# Designing a minibinder against a gas vesicle protein

The target is a GvpL/GvpF family gas vesicle protein from Streptomyces.

Target sequence: MNTVPCYLYAITAADHPAQTDSLVGVGDPPAELRVVQAGEVKAYISDVPEDLKARRRHLLAHQEVLNALLGEGPVLPMQFGHIAPDEAQIREVLGERSADFLEQLQRVGDCVEFHVKATRAEADVIREVTQGSDEIQQLRQRAQRPGASHEDQVALGEAVSRAIASQRASDGADLHERLAPAAGDSRAADPAPEESLAASYLVPVSGAEEFGRLVTTEQNRLGDGWEVRLFGPLPPYSFV

Starting binder: FEFNKYLADLARILIYLDDYMKKYEKENGKELSREEYLEFALEFMESFASSPPFRADSGFRKNFIQMLEDYLDDI

Here is the predicted structure of the unmutated complex.
């Protein structure tokens, strides 16, 4: 049995209007796109280029296909490098999971994704937790006294670390609560240890500029001790 | 289907970086030198690699640097 691996870009409804002859795929030379349809859904695919690597031109080609498809209707984006054994297996999966894919397409609708990462200056967090905690103030005094043990230093360090983590989580939750109502769906991830928020937001295309302005408004409200980074609009990778 | 999560993570970080840097240069009215871009991109990558679901290992940083340099050369 001959198998010809296929590179997957996206799944859409069968009636998605985007034509493949205007699309240029991954590879060098760029691969031609085609569709595989099963019932009410289809997949946009191409041949897998020989020696496909994470190179800029391939990543950008993948992204441009998704942007073009998203411009004409709802899209379930595949992450870069998603490869199927052959067209027959793609057709089988599309048929078996057609209802699930249609539900996902309805959920993402004409939405784009934004990702937000927020960090508060560590000195500001430390100041807030130490000034607001009698426990930490007492542990600091204990650790600074003559005869203070190693165990006193460890206790102070552990209390400060817990308080910083708790404050960052609280700050992130507060910001998330302010942003989430502007989105149709959202997913908060565990942020990096130095971050307060890492979250994705699914926002209708019609509300994308307003979401960007909301993020700017929140940056201004939070002030110079914060850095709020906004990524997007992007295909809804986190919501598929 | 199976996808290469390592490759997908690299690609997603580069997509986020590209979007962020285009906005930064537009808003600040200046273009970064190649060296400035690389330094910022490495700090950016390390920020993402500190969070799940990314897995930073000894090879991840090297592959990202190579991909980023290829990105700058492919223009």

All structures and binding effects here are predicted from computer models, not measured.

## Round 1: Leu14→Ser

Leu14, in the binder's first helix, packs against target Leu59. When Leu14→Ser is introduced into the starting design, predicted binding is weakened. No reliable pose emerges; small, polar serine probably cannot maintain the hydrophobic contact.

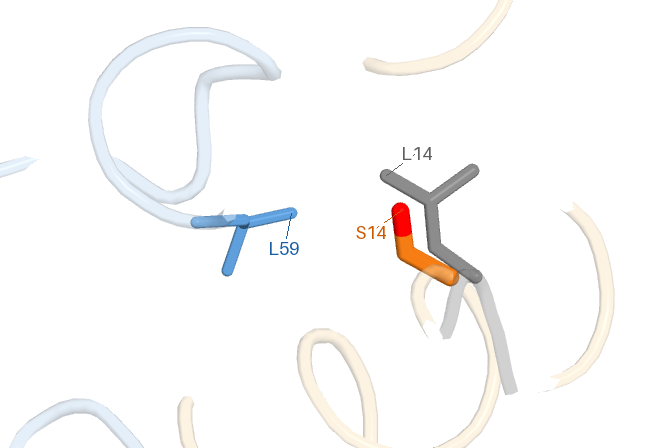
Leu14→Ser near target Leu59, with the old side chain gray, the new one orange and target residues blue. In every panel, a dashed line is a polar contact in that particular model; the description keeps to bonds found in a majority of the models.

## Round 2: Ser51→Glu

Binder loop residue Ser51 hydrogen-bonds to the backbone of target Ala192. In the model, the Ser51→Glu variant looks like a better binder than the running best, and takes its place.

Glu51 forms a salt bridge with target Lys117, which apparently outweighs repulsion from nearby target Glu195. Binder Glu43 also gains a salt bridge, to target Arg229.

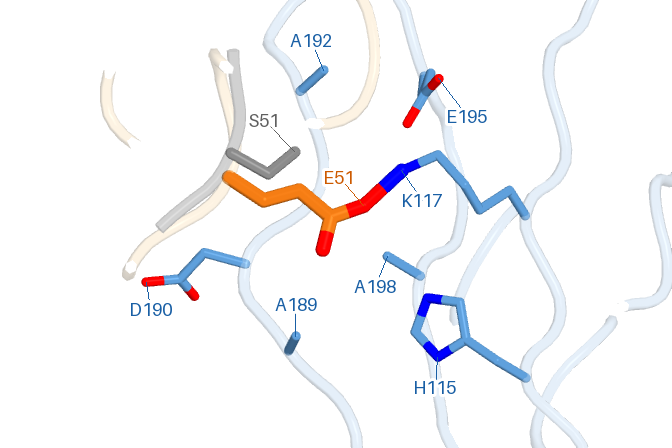
Ser51→Glu with target Lys117, Ala192 and Glu195.

## Round 3: Lys23→Pro and Phe44→Thr

Lys23, in the binder's first helix, hydrogen-bonds to the backbone of target Leu230 and Gly232. Phe44, in the second helix, rests on target Arg229 and Phe231. Together, the replacements are predicted to worsen binding sharply.

The model cannot place this variant confidently. Proline disrupts helices and lacks lysine's donor group, while threonine offers little packing surface; either could be responsible.

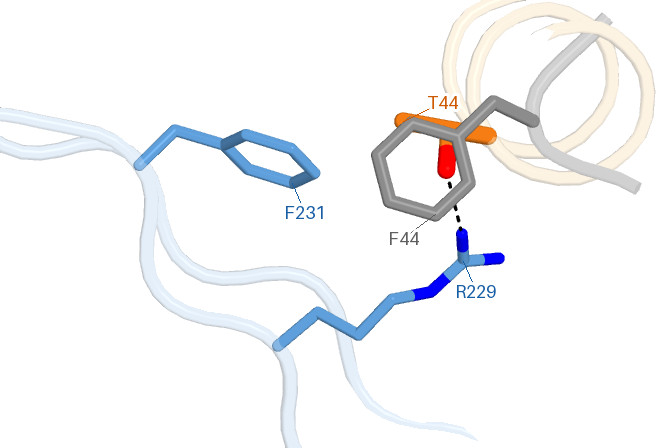
Phe44→Thr beside target Arg229 and Phe231.

## Round 4: Phe3→Tyr

Phe3, in the binder's N-terminal loop, lies against target Gln79 and His82. What Phe3→Tyr produces is essentially unaltered predicted binding, so the running best stands. Tyrosine keeps the His82 contact but not the one with Gln79, and its hydroxyl seems to add nothing.

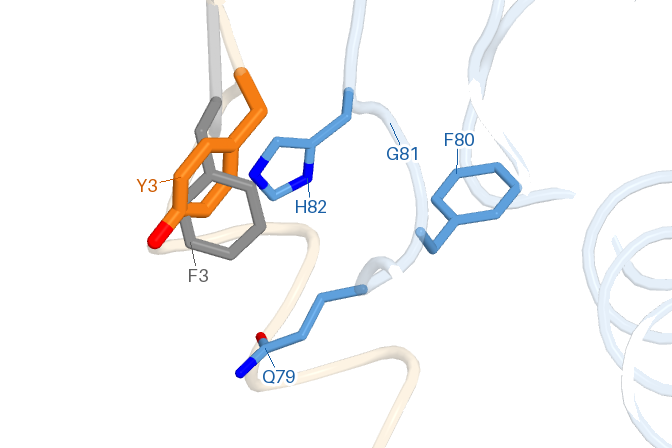
Phe3→Tyr alongside target Gln79 and His82.

## Round 5: Leu14→Glu

This replacement puts a charge where binder Leu14 meets target Leu59. For predicted binding, Leu14→Glu is detrimental. As with serine, the pose is uncertain. Glutamate is longer but also polar, suggesting that the site needs hydrophobic character as well as reach.

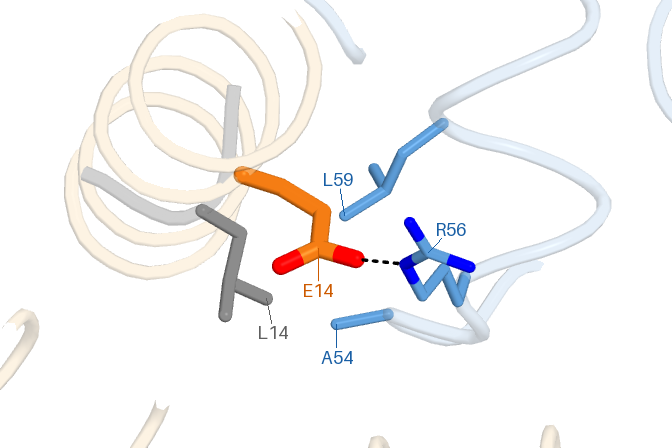
Leu14→Glu near target Ala54, Arg56 and Leu59.

## Round 6: Glu43→Asp and Phe48→Met

In the binder's second helix, Glu43 pairs with target Arg229 while lying near target Glu227, and Phe48 packs on target His115, Lys117 and Phe231. When both replacements enter the running best, computed binding weakens.

No dependable pose is found. Aspartate may be too short for the salt bridge, or methionine may substitute poorly for a flat ring.

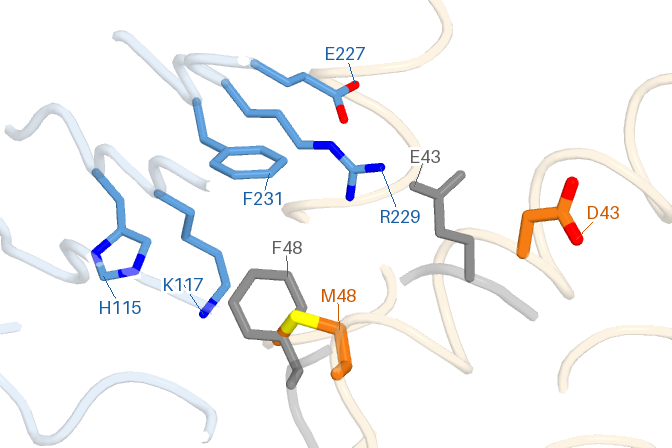
Glu43→Asp and Phe48→Met with target His115, Lys117, Glu227, Arg229 and Phe231.

## Round 7: Glu51→Lys

Binder Glu51 pairs with target Lys117, close to target Glu195. The Glu51→Lys variant is predicted to be a worse binder than the running best. Its placement is unresolved, but charge reversal presumably turns attraction to Lys117 into repulsion, which Glu195 does not offset.

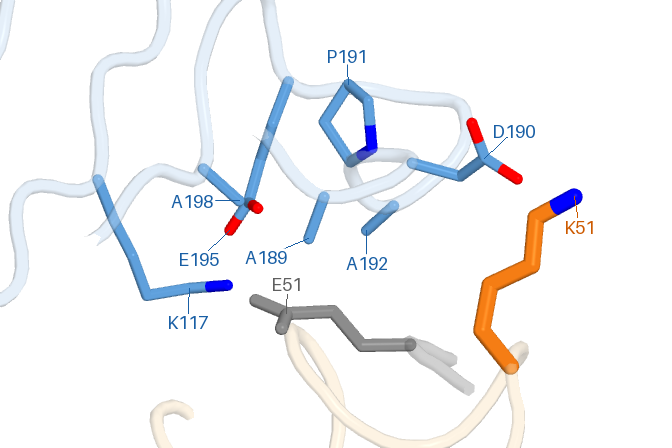
Glu51→Lys laid onto the earlier design's pose, near target Lys117 and Glu195.

## Round 8: Phe48→Thr and Glu51→Val

Binder Phe48 and Glu51 both contact target Lys117, and Phe48 also touches target His115 and Phe231. The predicted consequence of replacing both is that binding worsens greatly.

There is no convincing pose. Losing a ring and a salt bridge together plausibly undermines this patch, though their shares cannot be separated.

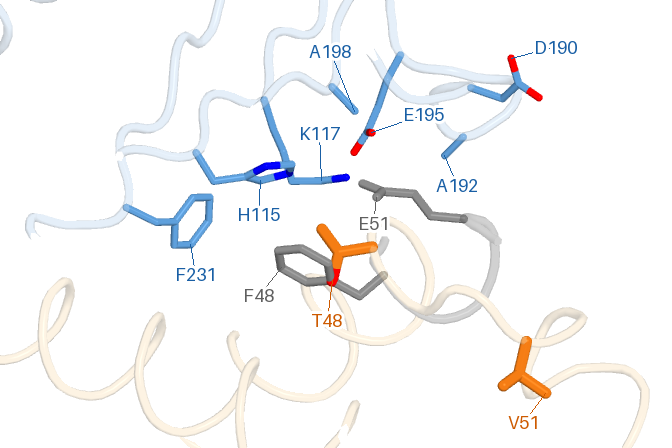
Phe48→Thr and Glu51→Val laid onto the earlier design's pose, near target His115, Lys117 and Phe231.

## Round 9: Glu2→Tyr and Ala8→Lys

Binder loop residue Glu2 makes a backbone-to-backbone hydrogen bond with target Ile83, and Ala8, in the first helix, touches target Gln79. What the replacements produce in the model is much tighter binding, and both join the running best.

Tyr2 packs against target Gln79, Gly81 and His82, while Lys8 retains the Gln79 contact. Binder Phe3 leaves Gln79 and His82, and binder Asp70 and Asp74 gain contacts with target Lys53 and Arg57, respectively. The larger side chains may seat the binder better, but neither can be credited alone.

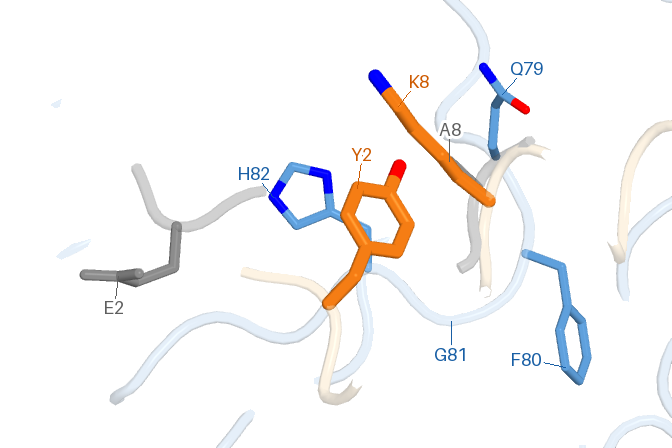
Glu2→Tyr and Ala8→Lys by target Gln79, Gly81 and His82, with the old binder laid onto the new pose.

## Round 10: Phe1→Leu and Tyr71→Leu

Binder Phe1 packs on target Ile83 and bonds to it through the backbone. Tyr71, in the third helix, hydrogen-bonds to target Arg56 and packs against both it and target Leu59. For predicted binding, the two replacements are strongly detrimental.

Leu1 keeps the backbone bond and shifts its packing to target Pro85. Leu71 retains only the Arg56 packing, making it the likelier cause, though this round cannot establish that.

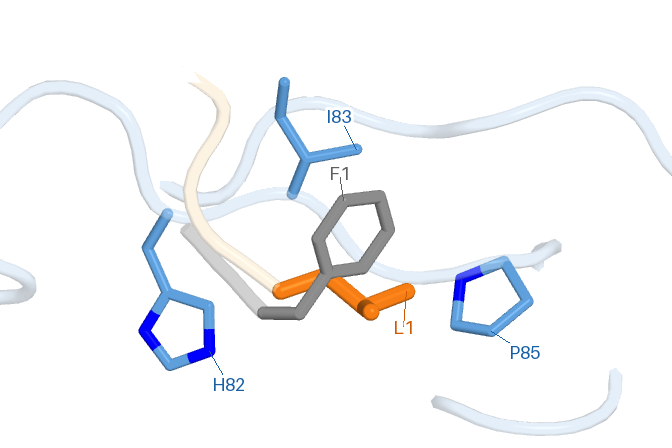
Phe1→Leu near target His82, Ile83 and Pro85.

## Round 11: Arg12→Tyr and Leu14→Phe

Binder Arg12, in the first helix, packs on target Tyr237 and hydrogen-bonds to target Ser238; binder Leu14 meets target Leu59. When both replacements are introduced, modelled binding is greatly weakened.

Tyr12 preserves both contacts and adds a hydrogen bond to target Glu113, but Phe14 only grazes Leu59. The ring may fit poorly there, or arginine's charge may be missed.

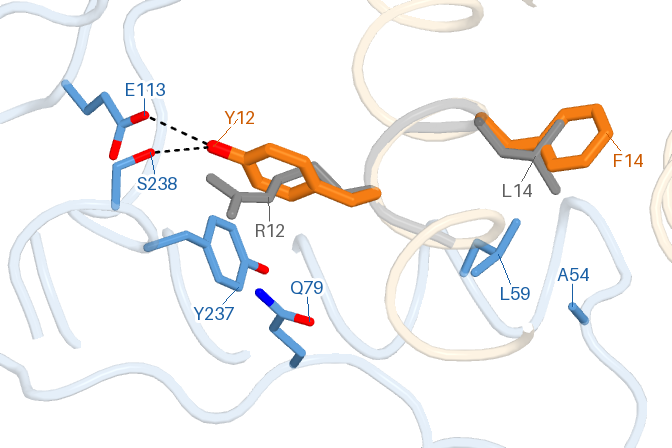
Arg12→Tyr and Leu14→Phe with target Leu59, Glu113, Tyr237 and Ser238.

## Round 12: Glu51→Leu and Ile75→Val

Binder Glu51 supplies the salt bridge to target Lys117, and the C-terminal Ile75 rests on target Arg56. The double variant looks, by prediction, like a far worse binder than the running best.

Leu51 finds no lasting contact, and Val75 hardly reaches Arg56. The lost salt bridge fits earlier results at position 51, although the shortened terminal side chain may contribute.

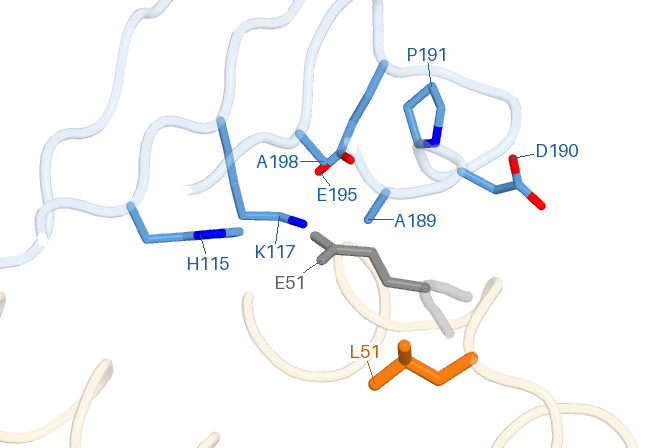
Glu51→Leu near target His115, Lys117 and Glu195.

## Round 13: Tyr71→Thr

Binder Tyr71, which spans target Arg56 and Leu59, is now replaced alone. The computed consequence of Tyr71→Thr is that binding worsens markedly.

Like leucine, threonine still touches Arg56 but loses the hydrogen bond and the Leu59 contact. Binder Asp70 again loses target Lys53. Tyrosine's long ring and hydroxyl probably help anchor the third helix.

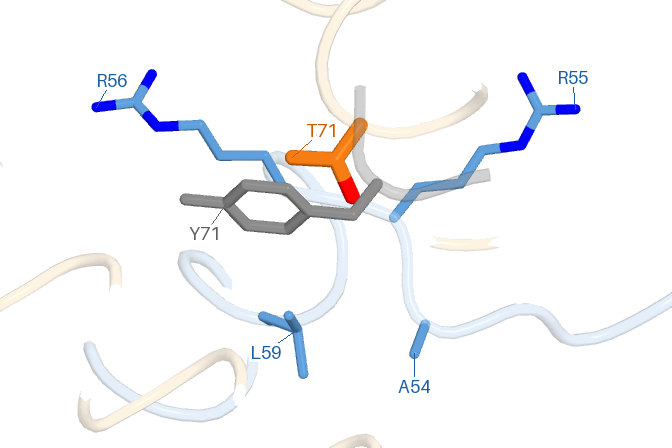
Tyr71→Thr beside target Arg56 and Leu59.

## Round 14: Tyr16→Phe and Phe48→Ser

Tyr16, in the binder's first helix, packs against target His115, Phe231 and Leu234; binder Phe48 shares the first two partners. What these replacements produce is far weaker predicted binding.

The pose is unreliable. Removing a whole ring seems more disruptive than removing a hydroxyl, and every variant lacking Phe48 fares poorly, but each carries a second replacement.

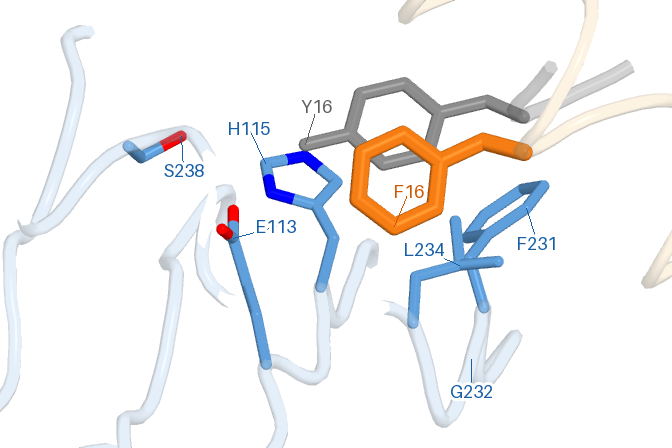
Tyr16→Phe among target His115, Phe231 and Leu234.

## Round 15: Asp74→Tyr

Asp74, in the binder's third helix, forms salt bridges with target Arg55 and Arg57 and hydrogen-bonds to the backbone of target Arg56 and Arg57. For modelled binding, Asp74→Tyr is detrimental. Tyrosine merely brushes Arg55 and Arg57, so this positive patch appears to prefer a compact carboxylate.

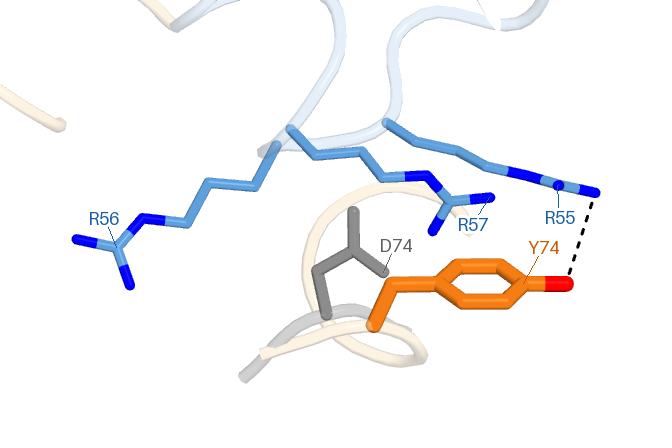
Asp74→Tyr facing target Arg55, Arg56 and Arg57.

## Round 16: Ala11→Val

Ala11, in the binder's first helix, sits against target Phe80. When Ala11→Val is introduced into the running best, predicted binding is weakened.

Valine still touches Phe80, but contacts shift elsewhere, and binder Asp74 loses its salt bridge to target Arg55. The branched side chain may nudge the helix out of position.

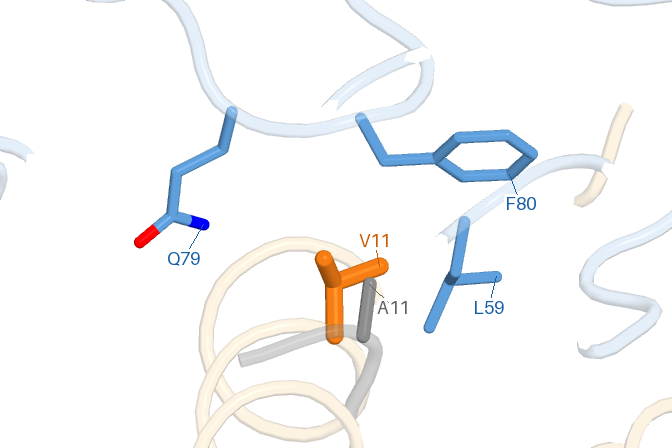
Ala11→Val next to target Phe80.

## Round 17: Phe1→Ser

Binder Phe1 holds target Ile83 through packing and a backbone hydrogen bond. The Phe1→Ser variant is predicted to be a better binder than the running best, and replaces it.

Ser1 makes no persistent target contact, so local interactions do not explain the gain. Elsewhere, binder Tyr2 meets target Lys53, and binder Ser50 and Glu51 gain hydrogen bonds to the target's Ala192 backbone and His115, respectively. Freeing the terminus may let the rest settle more favorably.

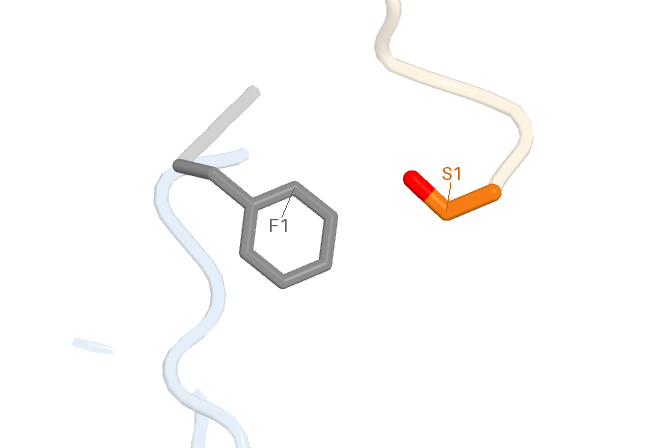
Phe1→Ser, with the old binder laid onto the new pose and no target residue close enough to draw.

## What this target wants from a binder

The best design overall carries Phe1→Ser, Glu2→Tyr, Ala8→Lys and Ser51→Glu. Its modelled interface is confident, and it is predicted to bind far better than the start.

Final binder: SYFNKYLKDLARILIYLDDYMKKYEKENGKELSREEYLEFALEFMESFASEPPFRADSGFRKNFIQMLEDYLDDI

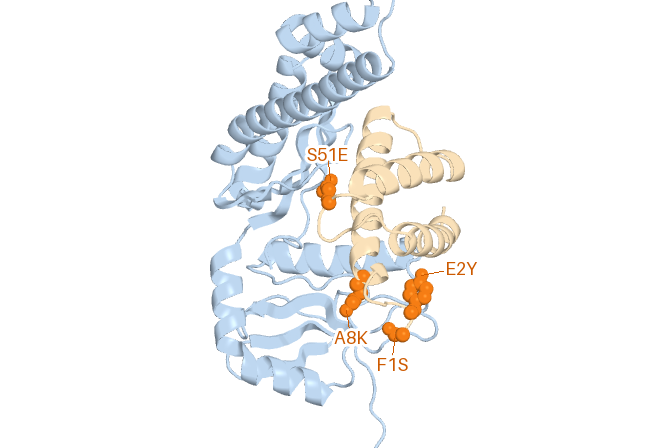
The whole final complex, with the target pale blue, the binder pale orange and side chains that differ from the start as orange spheres.

Along the binder's first helix, the predictions favor small Ala11 against target Phe80 and aliphatic Leu14 against target Leu59. On the third helix, they favor Tyr71 across target Arg56 and Leu59, and acidic Asp74 against the target's arginine cluster. Binder position 51 does best with glutamate, paired with target Lys117.

Binder Tyr16, Phe44 and Phe48 supply aromatic packing around target Phe231, and binder Lys23 bonds to the neighboring backbone. Keeping them is favored, though they are tested only in pairs, as are binder Arg12 and Glu43. Near the binder's N-terminus, Tyr2 and Lys8 are favored together, serine suits position 1, and position 3 accepts either phenylalanine or tyrosine.

The predictions argue against added bulk at binder position 11, polar side chains at 14, a positive charge or hydrophobic residue at 51, smaller side chains at 71, and an aromatic ring in place of the acid at 74.